# Mutating an antibody Fv against an ABM domain-containing protein

The target is an ABM domain-containing protein from Actinomycetota: MYARVSTIQGPTDRMDEGIDTMRENILPAVKQIDGFKGVLNLIDRQTGKGLVVTLWETEEALKTSEEQANQLRRQAAESIGATSEPTVERYEVAMYEVEAPITV

The starting Fv, with heavy (HC) and light (LC) chains each numbered sequentially: VH: DVKLQESGGGSVKLGGSLKLSCVVSGFDFDGTQMSWVRQTPEKRLELVAVINDIVNKEYYPDNVKGRFTISRDNAENTLYLQMSSLKSEDTALYYCARGKPGLTRLDYWGQGTSVTVSS VL: DIQLTQSPASLAVSLGQRATISCRASQSVYKYGEDLLHWYQHKPGQPPKLLIKYASRLESGVPARFSGSGSGTDFTLNIHPVEEEDTATYYCQHSDFLYSTFGGGTKLEIK

Folding the sequences together gives this model.
């Protein structure tokens, strides 16, 4: 399992708009891409920093989804008025453990 | 300013074909989800087609599936609806609409173009 | 498919009073952490206008006299106080990825 970690910096007073963008644009679309396994959206309301972690079944799925992810990331950054270029990192997932149910 | 302008409506006979256009401006059209919605003479709103080219998906309700085709030209900022095998039930005012979110919530609508299907 | 039933089909409300419009879904519209139900205003000769998203969130530029409530399957649009310019047909909409349905509409008149 592989992960793409996107870091987006935006204004602290527009964090809820970022959450809405994730819900409206990112999540429904990314779920349609072959090999998608999950998403985690982390935010720091004090700094305006957000992290979006997408999970992919294989390294091939991570690579083939890159162009689509880039377009979705640009839309997210534009809609919240991102203050710097988003950064993107790629990882192999060494461990995955969650306790159910989780509601945010 | 977000602007959506439909054209190409008119009168057409049963079984005929018609191609609608929608020219857009004031936003980044490339990758934006777009929809066609129609208002029937009974004043009901019906989704007709949706296109999301980020994930290369289109949607049609059963009553137009196989007869209507949504497409887009990103270089010309233009959305299309190709209609064929037209029926009397297709008589409506056709709106082009922007679905800024991928959930087909429509935040901007054009003025509409009228289609009349006659026997 | 999710069917939306609006009631009443029409209503007449005195200026300054409260208008209440109901929308009932055939099954829950809760998904992705929100109720995916929106309200539109359609005035004759104009395109439809988004008023409320996610059951209760006002769209930018919409007067505070409009409010939405409800969850799951039962939703309400309230207009208080009703103003002359509120004469229109109001539609609820359920949305999902590449999919939406509309309620049958409610015509509001000021008497």
């Amino acid at each position: 399992m592989y992960a793409r970690v996107s870091t987006i910096q935006g204004p602290t007073d527009r964090m809820d708009e970022g959450i809405d963008t994730m819900r409206e644009n990112i999540l429904p679309a990314v779920k349609q891409i072959d090999g998608f396994k999950g998403v985690l959206n982390l935010i720091d309301r004090q700094t305006g920093k957000g992290l979006v972690v997408t999970l992919w079944e294989t390294e091939e799925a991570l690579k083939t989804s890159e162009e689509q992810a880039n377009q979705l990331r640009r839309q997210a950054a534009e809609s919240i008025g991102a203050t710097s270029e988003p950064t993107v990192e790629r990882y192999e997932v060494a461990m995955y453990e969650v306790e159910a149910p989780i509601t945010v | 300013d977000v602007k959506l302008q439909e054209s190409g409506g008119g009168s057409v006979k049963l079984g005929g074909s018609l191609k609608l256009s929608c020219v857009v401006s004031g936003f980044d059209f490339d990758g934006t989800q777009m929809s066609w919605v129609r208002q029937t003479p009974e004043k009901r709103l019906e989704l007709v087609a949706v296109i999301n080219d980020i994930v290369n998906k289109e949607y049609y309700p059963d009553n137009v599936k196989g007869r209507f085709t949504i497409s887009r030209d990103n270089a010309e900022n233009t959305l299309y609806l190709q209609m064929s095998s037209l029926k009397s039930e297709d008589t409506a005012l056709y709106y082009c609409a922007r679905g800024k979110p991928g959930l087909t919530r429509l935040d901007y609508w054009g003025q509409g173009t009228s289609v009349t299907v006659s026997s | 498919d999710i069917q939306l039933t609006q009631s009443p089909a029409s209503l007449a409300v005195s200026l300054g009073q409260r208008a209440t419009i109901s929308c009932r879904a055939s099954q829950s519209v809760y998904k992705y952490g929100e109720d995916l139900l929106h309200w539109y205003q359609h005035k004759p000769g104009q395109p439809p206008k988004l008023l409320i998203k996610y059951a209760s969130r006002l769209e930018s530029g919409v007067p505070a006299r409009f409010s939405g409530s409800g969850s799951g399957t039962d939703f309400t649009l309230n207009i208080h106080p009703v103003e002359e310019e509120d004469t229109a047909t109001y539609y609820c909409q359920h949305s999902d990825f590449l999919y939406s349905t509309f309620g049958g509409g409610t015509k509001l008149e000021i008497k």

Every structure and binding outcome here comes from computer prediction, not measurement.

## HC I54->K

What happens when lysine replaces an isoleucine in CDR-H2? The mutant ranks worse than the start. HC I54 rests against target Q68, Q71 and L72 and makes a backbone hydrogen bond to Q68, whereas the mutant cannot be placed reliably. A flexible, charged side chain probably suits this helical surface less than a compact hydrophobic one.

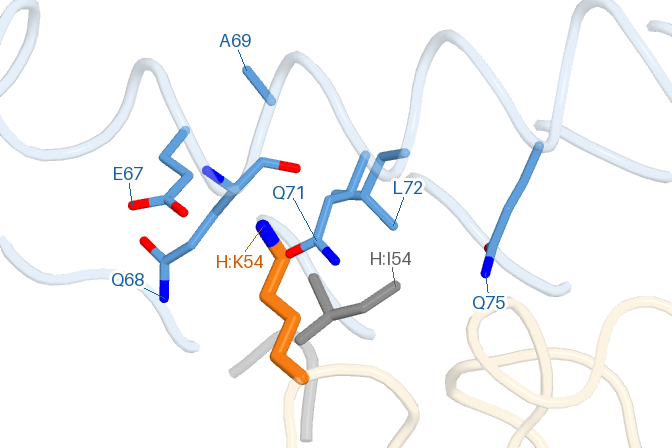
HC I54->K laid onto the earlier pose, with the old side chain gray, the new one orange, and target residues including Q68, Q71 and L72 blue. Here and below, any dashes link polar atoms that lie close in one sampled model; the discussion ignores those that don't recur across predictions.

## LC F97->S

How does serine fare in place of a CDR-L3 phenylalanine? It is predicted to bind worse. The LC F97 ring covers target P28, A29 and Q32, and with serine no dependable binding mode emerges. Proline and alanine offer a nonpolar surface that a small polar residue likely leaves bare.

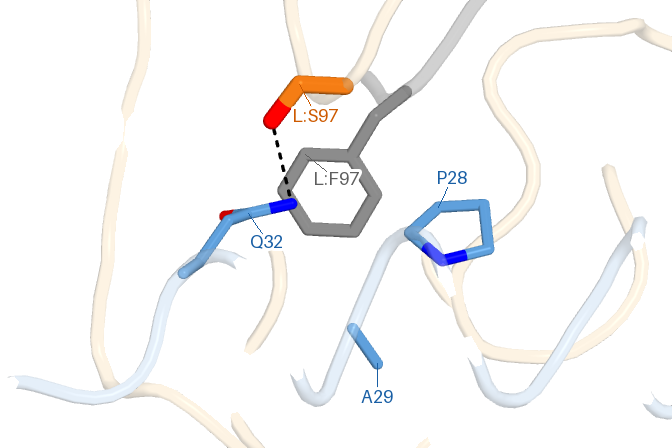
LC F97->S beside target P28, A29 and Q32.

## LC Y32->I

What about trading a CDR-L1 tyrosine for isoleucine? This mutant underperforms in silico. LC Y32 lies across target R23, L27 and P28, with a backbone hydrogen bond to R23. The mutant's placement is uncertain, which suggests that hydrophobicity alone cannot replace a flat ring.

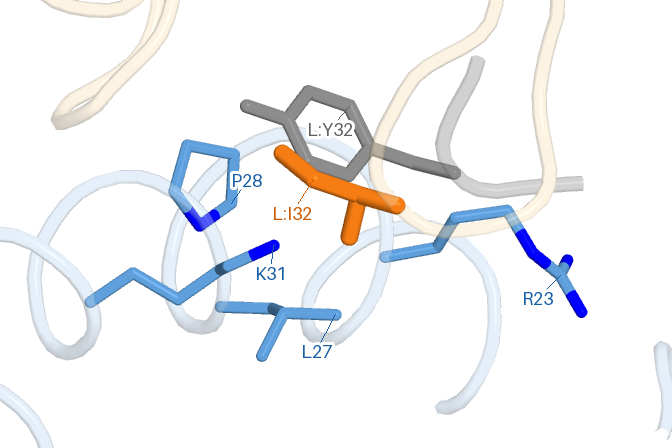
LC Y32->I with target R23, L27, P28 and K31.

## LC F97->A

And if LC F97 becomes alanine? The mutant comes out behind the start in the prediction. Again, no trustworthy arrangement replaces the ring's packing on target P28, A29 and Q32. Since alanine is nonpolar, lost bulk explains both results better than serine's polarity does.

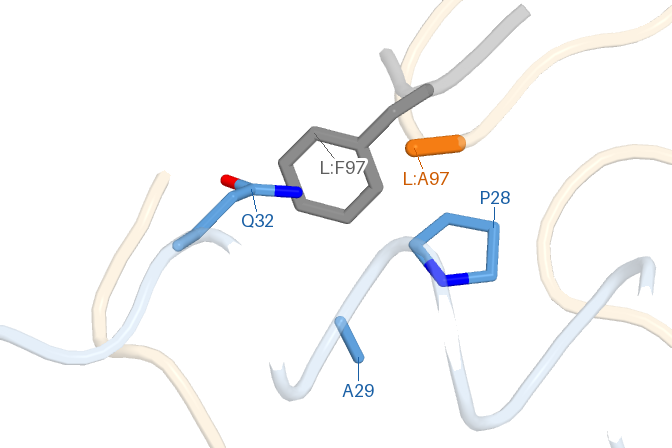
LC F97->A facing target P28, A29 and Q32.

## HC D28->T

What follows from swapping a CDR-H1 aspartate for threonine? The mutation is predicted to stabilize the complex, and this mutant becomes the working design. HC D28 holds a negative charge near target E78, while neutral threonine only grazes that glutamate. Relief of repulsion is the likely benefit. It comes even though LC E34 loses its salt bridge to target R23 and LC Y54 its packing against target E24.

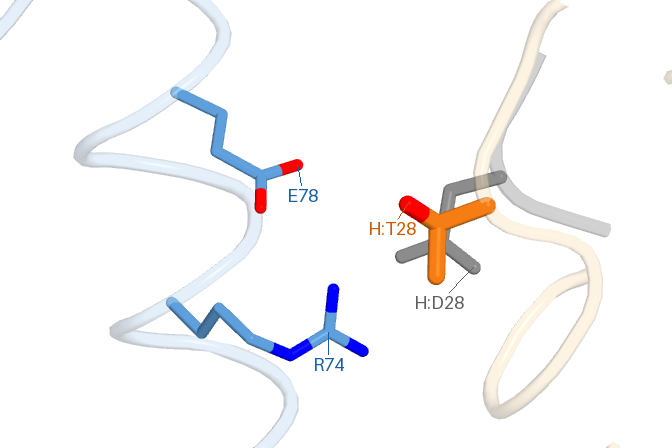
HC D28->T near target R74 and E78.

## HC L103->Y

Suppose a CDR-H3 leucine becomes tyrosine: what then? The mutant ranks worse than the working design. HC L103 contacts target E24 and P28 and shares a backbone-to-backbone hydrogen bond with E24. Tyrosine lies against target D20 and E24 without that bond.

Although LC Y54 regains its packing, HC G102 loses its backbone bond to target E24, and HC K100 and HC P101 stop packing against target E24 and N25, respectively. The larger ring seems to shift the loop unfavorably.

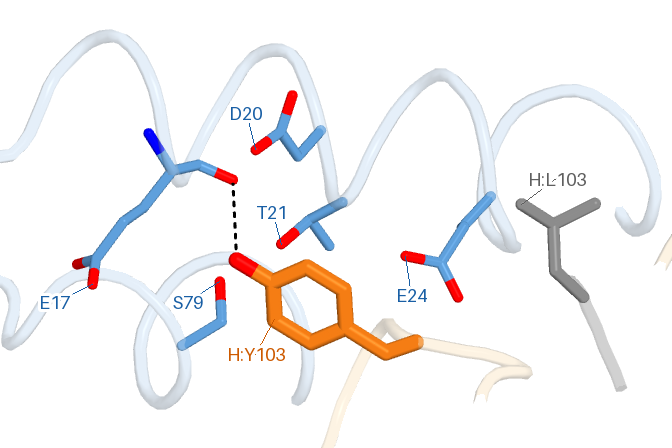
HC L103->Y, with the old binder laid onto the new pose, near target residues including D20, T21 and E24.

## LC G33->L

What does leucine do in place of a CDR-L1 glycine? It is predicted to destabilize the complex greatly. LC G33 only brushes target R23, and the mutant yields no convincing docked structure. There may be no room for a side chain, or the loop may need backbone angles that glycine adopts most easily.

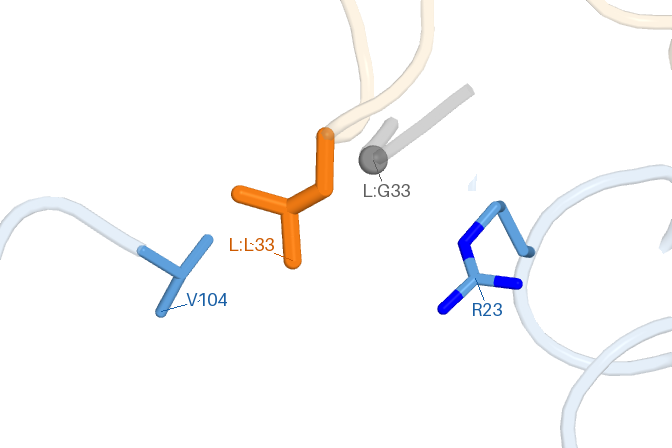
LC G33->L with target R23 and V104.

## HC G31->H

How does histidine compare with glycine in CDR-H1? It comes out far behind in the prediction. The backbone hydrogen bond to target Q75 persists, and histidine adds packing and a hydrogen bond with target Q71. Elsewhere, the LC E34 salt bridge and LC Y54 packing return, while HC K100 stops packing against target E24. These contacts do not explain so large a drop, so added contacts are no guarantee of a better design.

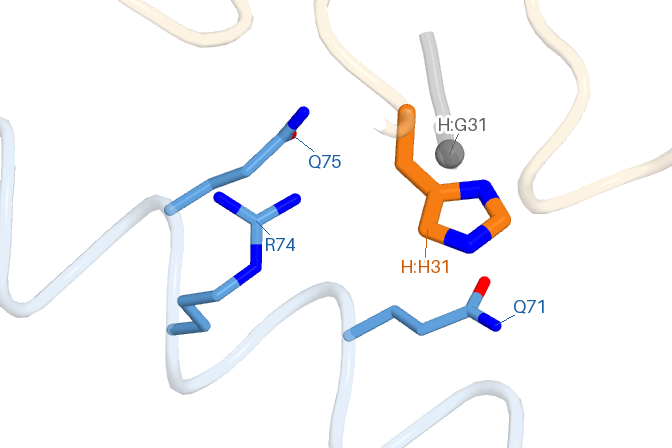
HC G31->H beside target Q71, R74 and Q75.

## LC S95->Q

What comes of turning a CDR-L3 serine into glutamine? The mutant is predicted to bind far better and becomes the working design, retaining HC D28->T. Neither serine nor glutamine touches the target consistently, and the differences appear in CDR-H3. HC P101 gains packing against target E78 and a backbone hydrogen bond to target S79, while HC L103 reaches target D20.

In exchange, HC K100 and HC P101 give up their packing on target E24 and N25, and HC G102 its backbone bond to target E24. Glutamine plausibly acts from within the antibody, reseating the neighboring heavy-chain loop.

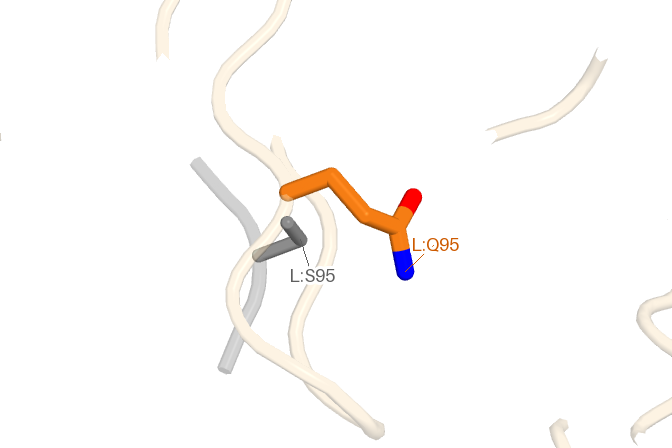
LC S95->Q, with no target residue close enough to draw.

## LC E34->A

Does it matter if a CDR-L1 glutamate is trimmed to alanine? The mutant ranks about the same, and the working design keeps glutamate. Both residues lean on target R23, though LC Y54 loses a hydrogen bond to that arginine in the mutant. The LC E34 salt bridge is already absent, which may be why the charge is dispensable.

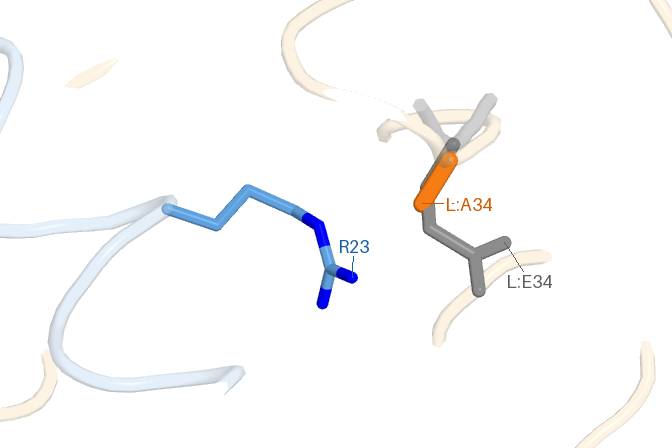
LC E34->A next to target R23.

## HC D107->E

What is the effect of lengthening a CDR-H3 aspartate to glutamate? This mutant outperforms the working design in silico and takes its place. Neither residue has a lasting target contact. However, HC T28 gains a backbone hydrogen bond to target E78, and HC K100 forms a salt bridge with target E17 while also nearing the like-charged target R14. The benefit appears indirect, with the new attractions perhaps outweighing that repulsion.

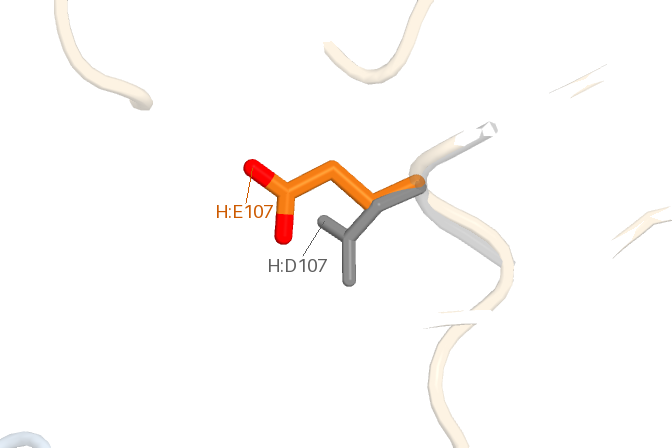
HC D107->E, with no target residue within drawing range.

## LC F97->R

How does arginine do at LC F97? It is predicted to bind worse. Phenylalanine now sits against target N25, P28 and A29. Arginine retains the packing on P28 and A29 but meets N25 through a hydrogen bond. Taken with serine and alanine, this suggests that the patch prefers a side chain that is both large and nonpolar.

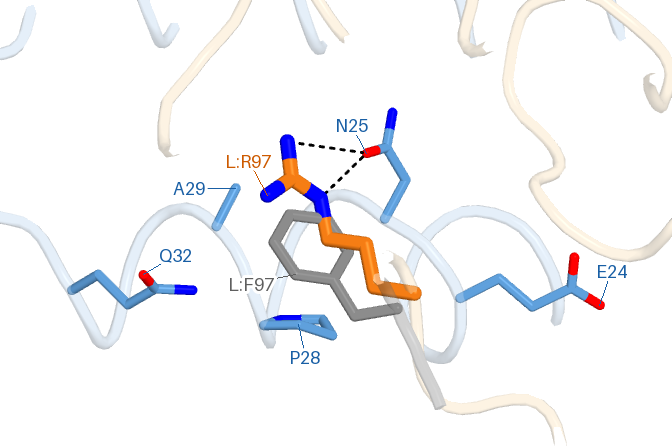
LC F97->R among target residues including N25, P28 and A29.

## HC R105->I

What if a CDR-H3 arginine gives way to isoleucine? The mutation is predicted to destabilize the complex. Isoleucine preserves the packing and backbone hydrogen bond with target E24, but cannot make arginine's salt bridges to target D20 and E24. The contacts that arrived with HC D107->E vanish too. This acidic stretch of helix seems to call for a positive partner.

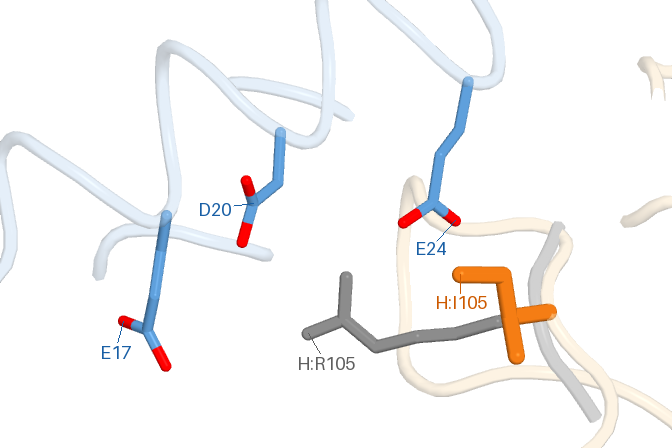
HC R105->I opposite target E17, D20 and E24.

## LC Y32->H

Where does histidine at LC Y32 leave the design? It comes out about level in the prediction, so tyrosine stays. Tyrosine now contacts target R23, L27, P28 and K31 and hydrogen-bonds to K31. Histidine keeps just the backbone bond to R23 and the packing on L27. Given isoleucine's poorer result, albeit in the starting design, a flat ring may matter more than tyrosine's full reach.

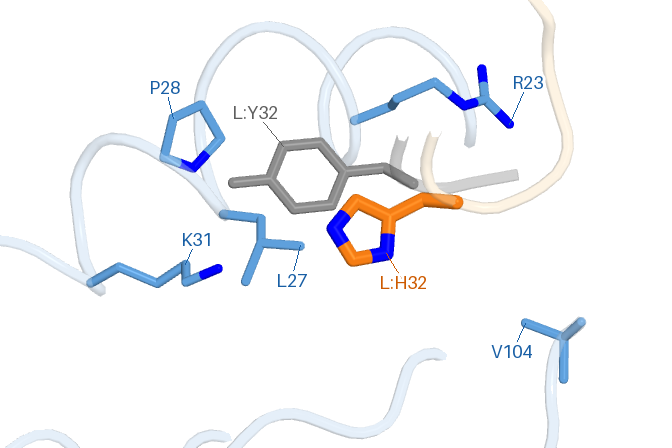
LC Y32->H with target residues including R23, L27, P28 and K31.

## HC E107->A

What happens when HC E107 is cut back to alanine? The mutant ranks about the same and is not carried forward. Neither residue engages the target steadily. Glutamate's charge therefore seems unnecessary, and the earlier gain may owe more to removing aspartate than to adding glutamate.

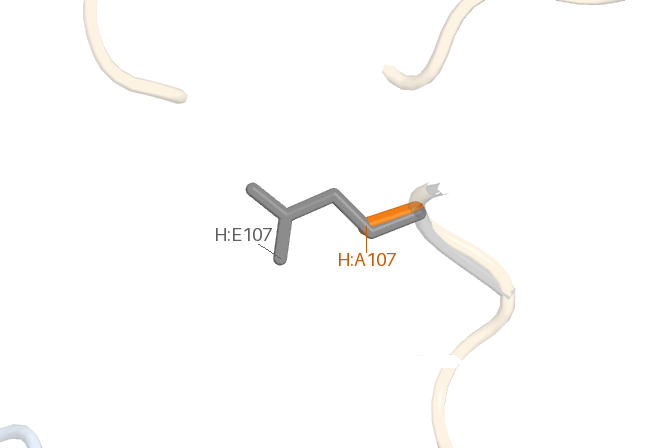
HC E107->A, with no target residue near enough to show.

## HC D28->T, LC S95->Q and HC D107->E together

The best design carries these three mutations and is predicted to bind far better than the start, with a confidently modelled interface.

Its sequence is: VH: DVKLQESGGGSVKLGGSLKLSCVVSGFTFDGTQMSWVRQTPEKRLELVAVINDIVNKEYYPDNVKGRFTISRDNAENTLYLQMSSLKSEDTALYYCARGKPGLTRLEYWGQGTSVTVSS VL: DIQLTQSPASLAVSLGQRATISCRASQSVYKYGEDLLHWYQHKPGQPPKLLIKYASRLESGVPARFSGSGSGTDFTLNIHPVEEEDTATYYCQHQDFLYSTFGGGTKLEIK

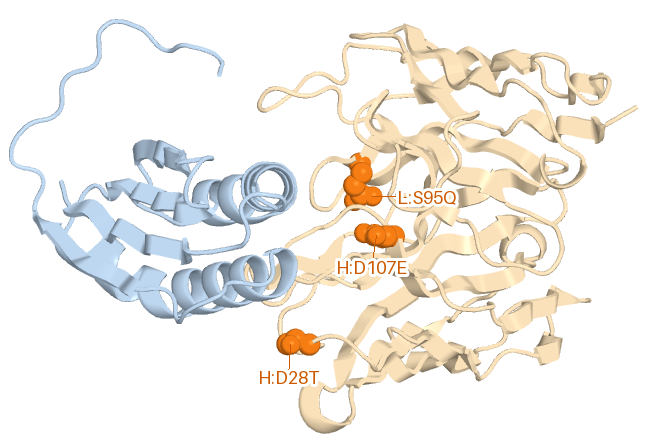
The final complex, with the target pale blue, the binder pale orange, and HC T28, HC E107 and LC Q95 as orange spheres.

So what does this target want from a binder? Along its acidic helix, the predictions favor positive side chains in CDR-H3, with HC R105 meeting target D20 and E24 and HC K100 meeting target E17, and leucine packed alongside at HC 103. Around target L27, P28 and A29 they favor rings: phenylalanine at LC 97 and tyrosine or histidine at LC 32. On the other helix, they prefer hydrophobic HC I54 by target L72 and neutral HC T28 by target E78.

Away from direct contact, they favor glutamine at LC 95 and glutamate or alanine at HC 107, possibly for how these position CDR-H3. They disfavor an acid beside target E78, lysine at HC 54, tyrosine at HC 103, small or charged replacements for LC F97, loss of the HC R105 charge and, most strongly, bulky residues in place of HC G31 or LC G33.